The target is tRNA pseudouridine synthase A from Spiroplasma: MYYYLFTIQYDGTDFCGWAKQKGQPTIQGELELAISRVARNSVFRVVGASKTDSGVHAFDQKAWIELNFQPNVEGFLKALNRSLPLGIQVTNVEEISKDFRVRNCKEKTYEYKINLGQNNVFENRFYYLPKKALDLDKLKESLGLFVGTHDFFNFSGLKTEEKEMIETLRTINSIESDLNDDIFKITFKAKGFIRYQIRMIIGACLAYSLDKIDLDKIKRVLNLEEDKMPFIANPEGLMLKKIKY

The starting binder is a 126-residue nanobody: EVQLLESGGGEVQPGGSLRLSCAASGFTLSSALTSWYRQAPGKQREWVSTIGPGGRTFYAESVKGRFTISRDNAKNTLYLQMSSLRAEDTAVYYCAALGVYAPDEDFIPLSSLNYWGQGTLVTVKP

Predicted structure:
């Protein structure tokens, strides 16, 4: 068996997330179909570094690929990209050991983009365009609450029965923001994130910036003093930007 | 209020054609992943086809080349054009929407991410 690390970019708009599901259009599913078409009768396995939600994009998704043959890497990459939908591209293939742990990274970087200016019809698939004016100072203030180590169960899509099987104590290394050309960009860095975690954090901060909730509500939910945050931000603003090993 | 209302089902001979419609209200169809599912008697609901907000279409292998999903944004209506119908296509057909946004809201309520229609029966005679 031969082992490769794929770097994958995708526009998540038309896909039901990364993880293969029964019959639904997913990034992993399309990649596996492309491998099957290019390398007929091959035996292979695909393990993604990050399970991105429906509609979420990636610049730097990584996948561990096990093949029962040793391909010509340049030719294989070109053939795969011809077979993949236009919204998915393999941008790099490198040889790795069997023991490489694709999900055991040092840090993942996600970016969430909010367009505070005029809609750009050429880029609007890759940012969130608010329907109401946001209080940017409130947005920045509330984002700061999530830096460091917290139990993020109530900022996740995990069901109660999943809590026993999935670590919910997580550390966010940094949440930084900048505004450039009316694009407010929020950058999250952590070793890993729970299902919906980033989008529920942003959802809470958006709700605060719109005066739908107060800051104490966010603190109480984060301290597990109240049930799950009831909001989740739109996926089109979210992109997996980088995975560092 | 989000609603999905299917129509266009009926009885058809093998090899025949039908066009299903799904009228949507309370949200913009083009903003969501919208799908057709079907459920045959005594079987689990199975996926048939999806059209994404970006317009890309996907089909289950069993219907590929015979069914066409499409959307009319002006009418806010999803379609499934079915041709070369077979007995195994007999089912109640449902439309569904994933990740629906209310027209005047800036985020999705966590409690309500997916909506389903009531279904329309398609019967392909033996």
């Amino acid at each position: 068996m031969y082992y490769y690390l794929f770097t994958i970019q995708y526009d998540g708009t038309d896909f039901c997330g990364w993880a293969k599901q029964k019959g639904q259009p997913t990034i992993q599913g399309e990649l596996e179909l492309a491998i099957s078409r290019v390398a007929r009768n091959s035996v292979f396995r695909v393990v993604g570094a990050s399970k991105t939600d429906s509609g979420v994009h990636a610049f730097d998704q990584k996948a561990w690929i096990e093949l029962n043959f040793q391909p010509n890497v340049e030719g294989f990459l070109k053939a795969l990209n011809r077979s993949l939908p236009l919204g998915i591209q393999v941008t790099n293939v490198e040889e790795i050991s069997k023991d490489f742990r694709v999900r055991n990274c040092k840090e993942k970087t996600y970016e969430y983009k909010i367009n505070l200016g005029q809609n750009n019809v050429f880029e609007n698939r890759f940012y969130y365009l608010p329907k109401k004016a946001l209080d940017l100072d409130k947005l920045k203030e509330s984002l700061g609450l999530f830096v460091g180590t917290h139990d993020f169960f109530n900022f996740s899509g995990l069901k109660t029965e999943e809590k026993e099987m999935i670590e919910t104590l997580r550390t966010i290394n940094s949440i930084e923001s900048d505004l450039n050309d009316d694009i407010f960009k929020i950058t999250f860095k952590a070793k890993g994130f729970i299902r919906y975690q980033i989008r529920m954090i942003i959802g809470a901060c958006l709700a605060y910036s719109l005066d739908k909730i107060d800051l104490d509500k966010i603190k109480r939910v984060l301290n597990l003093e109240e049930d799950k945050m009831p909001f989740i931000a739109n996926p089109e603003g979210l992109m997996l930007k980088k995975i560092k090993y | 209020e989000v609603q999905l209302l299917e129509s266009g089902g009926g009885e058809v001979q093998p090899g025949g054609s039908l066009r299903l419609s799904c009228a949507a209200s309370g949200f913009t169809l083009s903003s969501a992943l919208t799908s057709w599912y079907r459920q045959a008697p005594g079987k689990q609901r199975e996926w048939v086809s999806t059209i994404g907000p970006g317009g890309r279409t996907f089909y289950a292998e069993s219907v590929k080349g015979r069914f066409t999903i499409s959307r009319d944004n002006a009418k806010n209506t999803l379609y499934l054009q079915m041709s070369s119908l077979r007995a195994e296509d007999t089912a109640v057909y449902y439309c569904a929407a994933l990740g629906v946004y209310a027209p005047d809201e800036d985020f999705i309520p966590l409690s309500s991410l997916n909506y389903w229609g009531q279904g329309t029966l398609v019967t392909v005679k033996p």

Numbering is sequential along each chain, not by an antibody scheme. The site has two main patches, both largely loops. The nanobody's CDR1, CDR2 and framework cover target residues T13 to C16, G23 to P25 and E30. Its CDR3 reaches target residues Y128 to K132 and runs along P230 to P235, also meeting Y196, M200, A207 and K212.

All structures and changes in binding described here are computed, not measured. Each variant is built on the working design, the best so far, and compared with it. Mutations are always in the binder.

## Variant 1: F58V

F58, in CDR2, rests against target residues F15, P25 and E30. With F58V, the nanobody is a much poorer predicted binder. It can no longer be placed reliably on the target, so there are no new contacts to read. Valine is short and branched, and probably cannot cover the surface that the flat ring does.

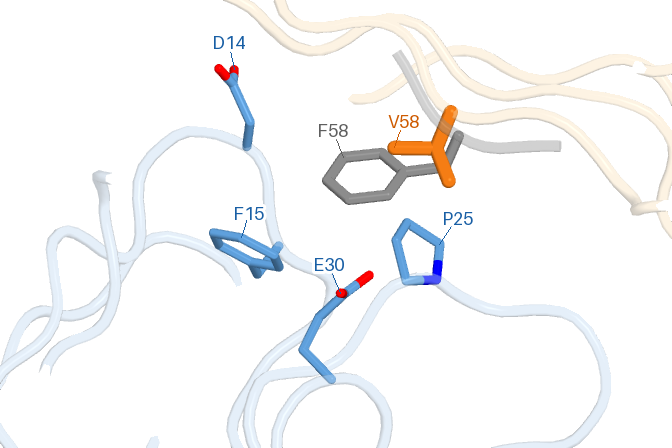
F58V beside target residues F15, P25 and E30, with the old side chain gray, the new one orange and the target's residues blue. These views use one predicted model apiece and draw its polar contacts as dashes; the description keeps to bonds found in a majority of the models.

## Variant 2: L33Y+E105D

L33, in CDR1, lies against the target's D14 and C16, while E105, in CDR3, hydrogen-bonds through its backbone to target K131. The pair gives a much poorer predicted binder, with no dependable complex. Tyrosine may be too bulky for the leucine's space, although the shorter acid at 105 could also contribute.

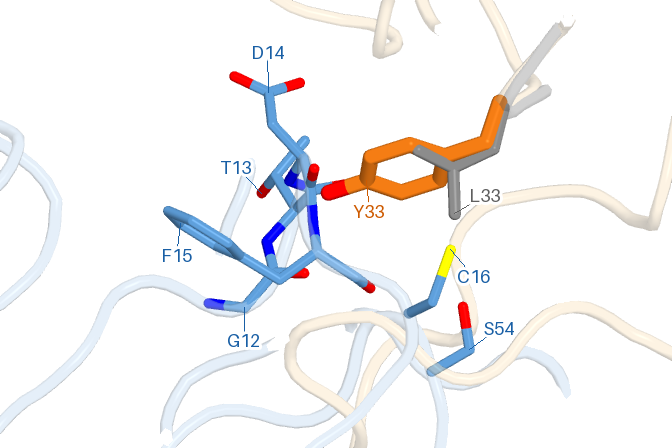
L33Y, laid onto the earlier design's pose, near target residues D14, F15 and C16.

## Variant 3: Y101L

Y101, in CDR3, contacts target N234 and P235. Y101L is about as good a predicted binder as the working design and is not kept. Leucine still meets N234 but loses P235, which suggests that the aromatic ring is dispensable here.

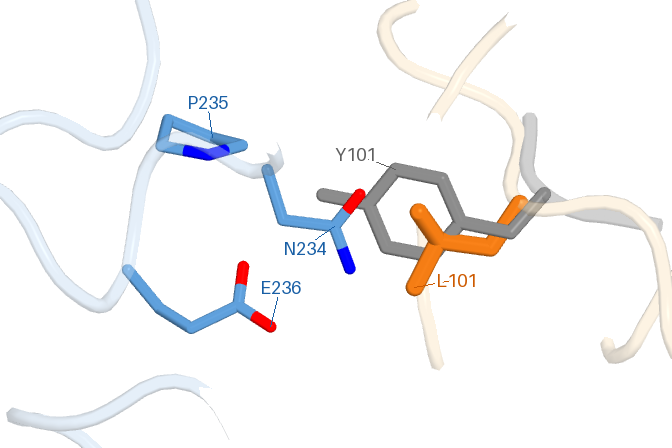
Y101L with target residues N234, P235 and E236.

## Variant 4: R56N+L110K

R56, in CDR2, holds target D14 with a salt bridge and a backbone hydrogen bond. L110, in CDR3, sits among target M200, K228 and P230, its backbone bonded to that of P230. This variant is a poorer predicted binder, and its placement is uncertain. Either mutation could be responsible: asparagine cannot form the salt bridge, and lysine brings a charge into a largely nonpolar spot beside another lysine.

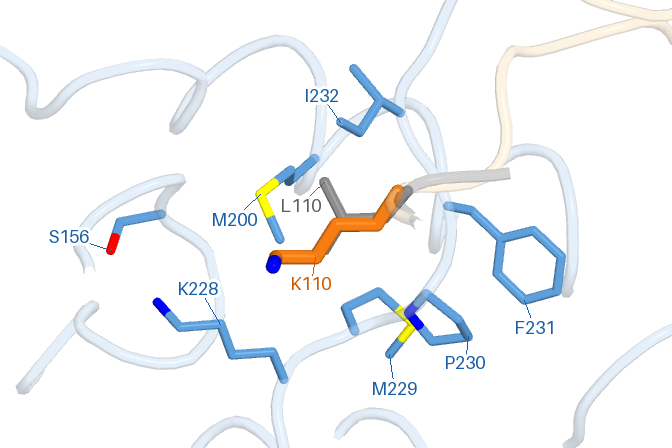
L110K among target residues M200, K228, P230 and I232.

## Variant 5: F58Y+Y101F

F58Y adds a hydroxyl to the ring lying on target F15, P25 and E30, and Y101F removes one beside target N234 and P235. The result is a much poorer predicted binder, without a trustworthy structure. Since position 101 tolerates leucine, suspicion falls on the hydroxyl at 58, though it is not tested alone.

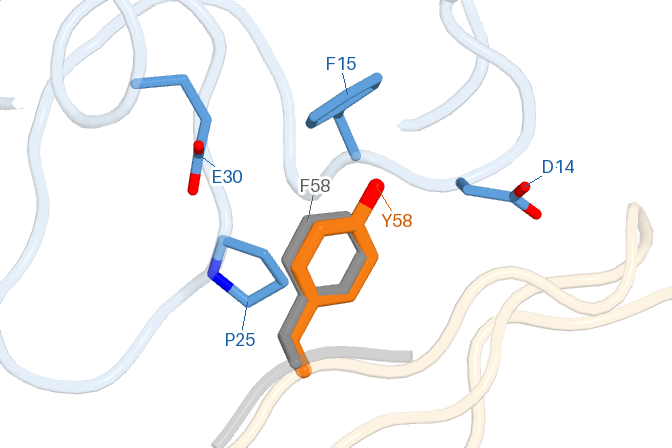
F58Y with target residues D14, F15, P25 and E30.

## Variant 6: F58Y+I108W

The same mutation of F58, over target F15 and P25, now accompanies I108W in CDR3. I108 touches target I232 and shares a backbone hydrogen bond with it. Together they make a much poorer predicted binder, whose position on the target is unresolved. Tyrosine at 58 is again a suspect, but a large tryptophan might equally disturb the backbone pairing.

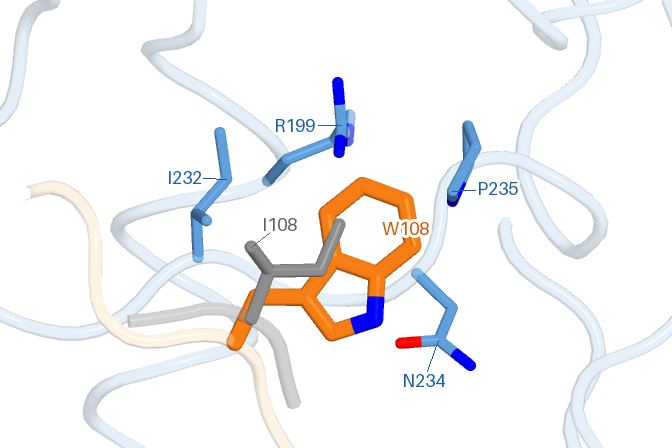
I108W near target residues R199, I232 and N234.

## Variant 7: G54E+D104S

The backbone of G54, in CDR2, hydrogen-bonds to target D14, whereas D104, in CDR3, only grazes target K131. This variant is a far poorer predicted binder and yields no reliable contacts. Glutamate may be repelled by D14, or the turn may need glycine's flexibility. An effect of D104S cannot be excluded.

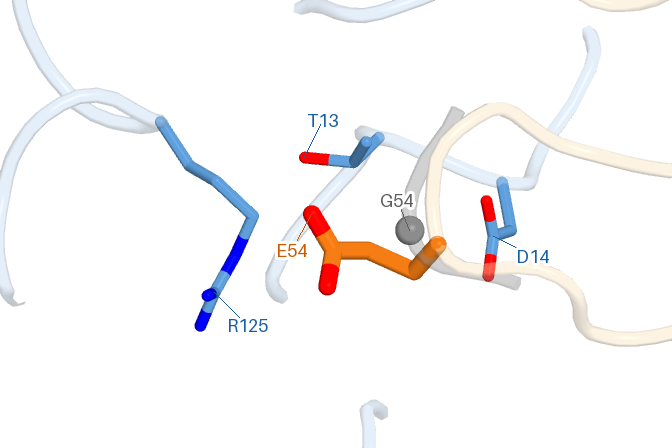
G54E near target residues T13, D14 and R125.

## Variant 8: L33F

L33F replaces the leucine against target D14 and C16 with an aromatic ring. That alone produces a much poorer predicted binder, with no settled binding geometry. Taken with the variant containing L33Y, it suggests that this target loop leaves too little room for a ring.

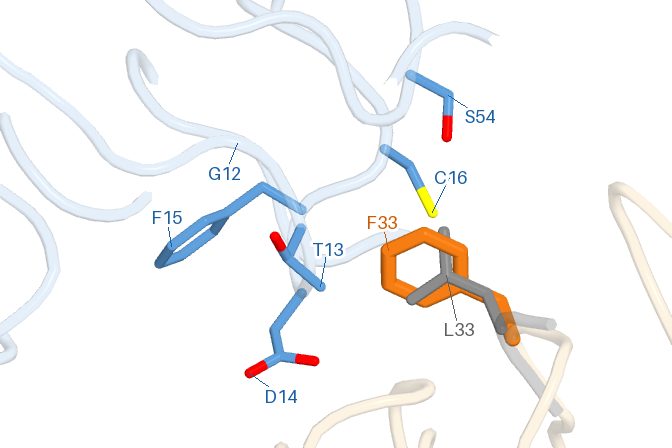
L33F beside target residues G12 to C16 and S54.

## Variant 9: L110I

L110I moves the branch point of the side chain nestled among target M200, K228 and P230. The nanobody becomes a poorer predicted binder. Isoleucine keeps M200, P230 and the backbone bond, but trades K228 for target Y196, and binder E105 loses its backbone bond to target K131. Branching next to the backbone may shift CDR3, so shape seems to matter as well as hydrophobicity.

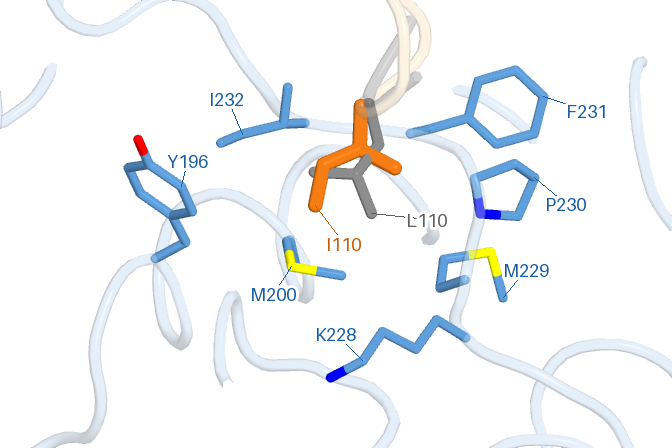
L110I among target residues Y196, M200, K228 and P230.

## Variant 10: G55Y+F58M

Both positions are in CDR2, where G55 just brushes target D14 and F58 covers target F15, P25 and E30. A much poorer predicted binder results, and its interface cannot be modelled with confidence. Flexible methionine may be a weak substitute for a rigid ring, or tyrosine may distort the glycine-rich turn.

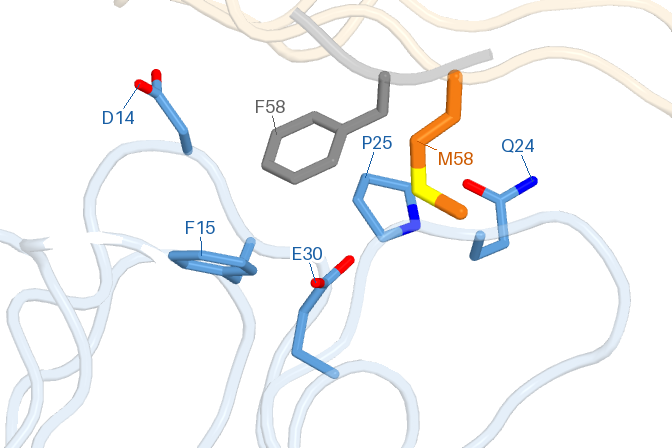
F58M with target residues F15, Q24, P25 and E30.

## Variant 11: P53L+F58L

P53, in CDR2, leans on target T13, and F58 on target F15, P25 and E30. With leucine at both, the design is a far poorer predicted binder that has no clear placement. Losing proline's rigidity and losing the flat ring are both plausible causes. The starting sequence is still the working design.

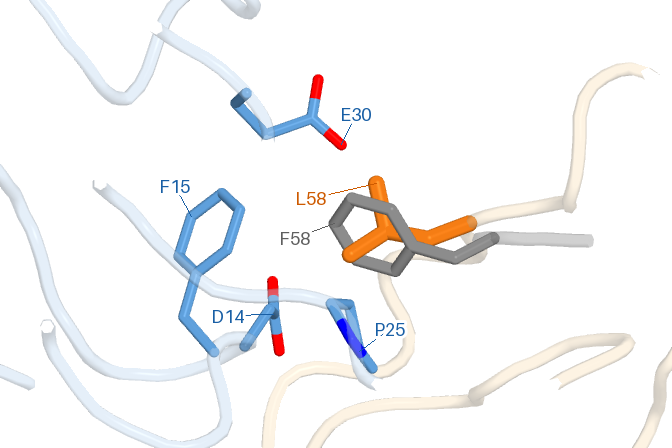
F58L with target residues D14, F15, P25 and E30.

## Variant 12: L98E

L98, at the start of CDR3, makes only marginal contact with target C16. L98E is a much better predicted binder and becomes the working design. The glutamate reaches target S54 and hydrogen-bonds to it, so the likely gain is that an almost idle side chain now has a polar partner.

The rest of CDR3 adjusts too. Binder D104 gains a backbone bond to target K132, and I108 and L113 pick up target N234 and I232, respectively. Backbone bonds from P103 to target K131 and from D106 to target Y128 are lost.

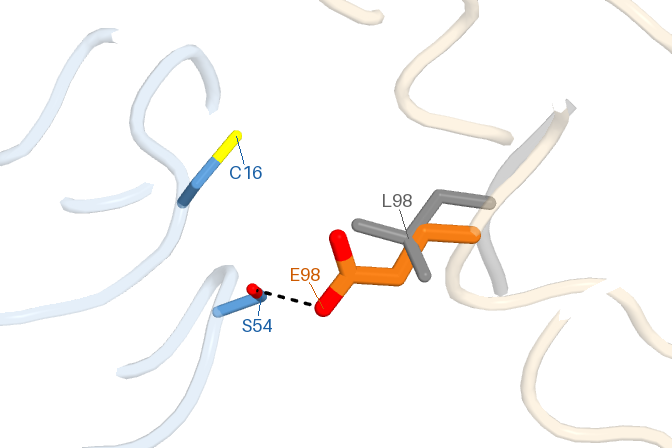
L98E with target residues C16 and S54.

## Variant 13: F58H+P109Y

In the working design, F58 touches target D14, F15 and P25, while P109, in CDR3, scarcely reaches target P230. This variant is a better predicted binder, and both mutations are carried forward.

Histidine keeps a flat ring on F15 and P25 and adds a hydrogen bond to the backbone of D14. Y109 lies against target F231. Elsewhere, binder R56 meets target F15, and E105 forms a salt bridge with target K212. Either new ring could explain the gain, and neither is tested alone.

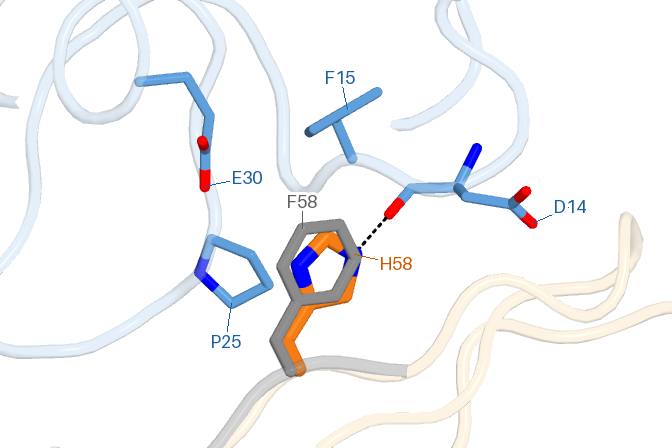
F58H with target residues D14, F15, P25 and E30.

## Variant 14: L113I

L113, in CDR3, contacts target Y196 and I232. L113I is neither a clearly better nor a clearly poorer predicted binder, so leucine stays. Isoleucine retains Y196 and gives up I232, a contact that apparently adds little at this position.

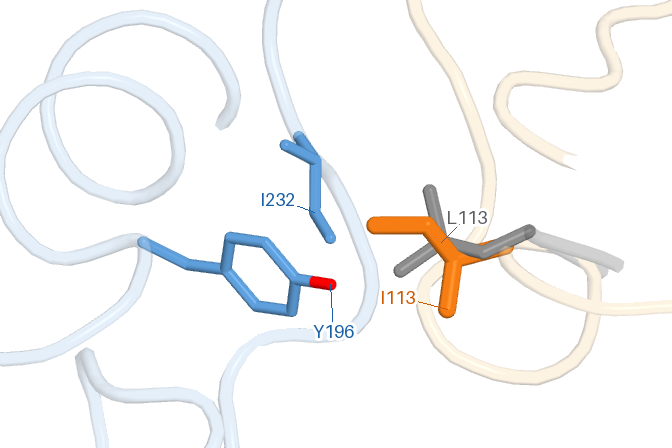
L113I with target residues Y196 and I232.

## Variant 15: D104I+L110I

D104 now bonds through its backbone to target K132. L110 touches target Y196, M200 and P230 and pairs with the P230 backbone. Two isoleucines here give a much poorer predicted binder.

I104 loses the K132 bond and only skims target K131, while I110 loses Y196 but keeps its other contacts. Binder F107 gains target L210, but the salt bridge from E105 to target K212 disappears. L110I is unfavorable alone in variant 9, and removing an acid near two target lysines probably adds to the cost.

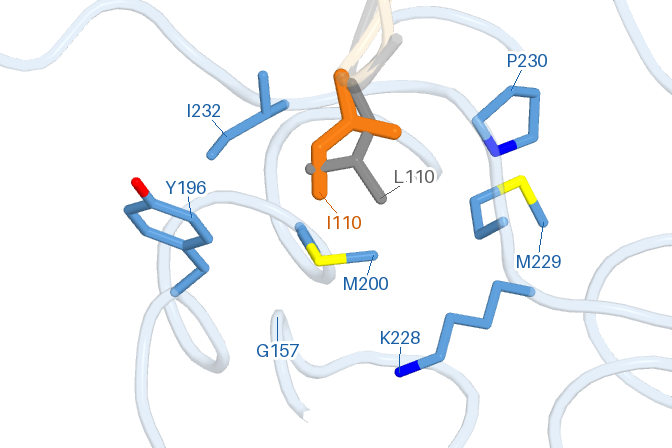
L110I among target residues Y196, M200, P230 and I232.

## Variant 16: Y101R

Y101 now lies against target N234 and hydrogen-bonds to target E236. With Y101R the nanobody is a better predicted binder, and the mutation is kept. Arginine preserves the N234 contact and forms a salt bridge with E236. Charge pairing is the likely benefit, consistent with uncharged leucine bringing no gain earlier.

Elsewhere, framework Q44 bonds to target K22, and P103 regains its backbone bond to target K131. Binder R56 loses target F15, and D106 loses target L210 and its bond to the K132 backbone.

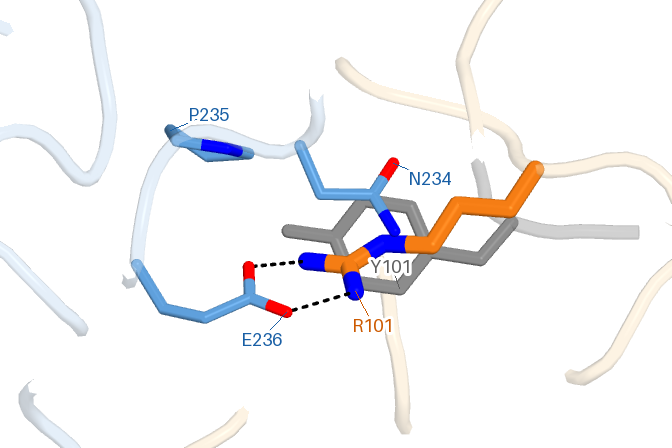
Y101R with target residues N234, P235 and E236.

## The resulting design

The best design carries F58H+L98E+Y101R+P109Y and is a much better predicted binder than the start, with a confidently modelled interface.

Its sequence is: EVQLLESGGGEVQPGGSLRLSCAASGFTLSSALTSWYRQAPGKQREWVSTIGPGGRTHYAESVKGRFTISRDNAKNTLYLQMSSLRAEDTAVYYCAAEGVRAPDEDFIYLSSLNYWGQGTLVTVKP

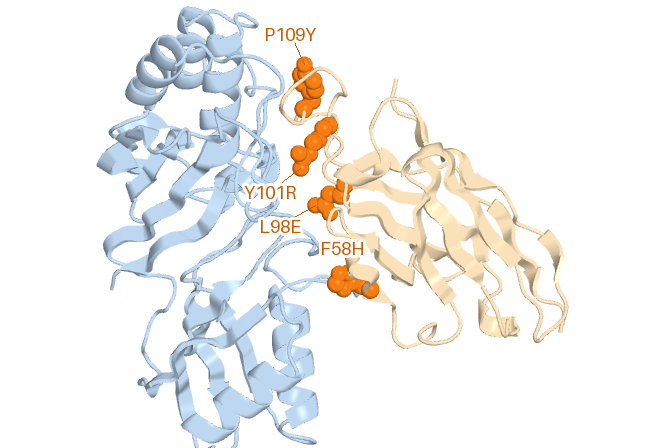
The whole final complex, with the target pale blue, the binder pale orange and the side chains that differ from the start as orange spheres.

## What this target wants

Around target T13 to C16 and P25, the predictions favor a close fit: leucine at binder position 33 and a compact flat ring, histidine or phenylalanine, at 58. They argue against an aromatic residue at 33 or valine at 58. Tyrosine, methionine and leucine at 58 also look risky, as do changes to the P53 to R56 turn that holds target D14, though that evidence comes only from paired mutations.

In CDR3, the predictions favor polar side chains with a partner in reach, namely glutamate at 98 for target S54 and arginine at 101 for target E236. They also support keeping the acidic stretch D104 to D106 near target K131, K132 and K212.

Binder residues F107 to L110 supply nonpolar contact and backbone pairing along target P230 to I232, with room for tyrosine at 109. Position 113 accepts leucine or isoleucine, but at 110 the predictions favor keeping leucine and avoiding isoleucine and, less certainly, lysine.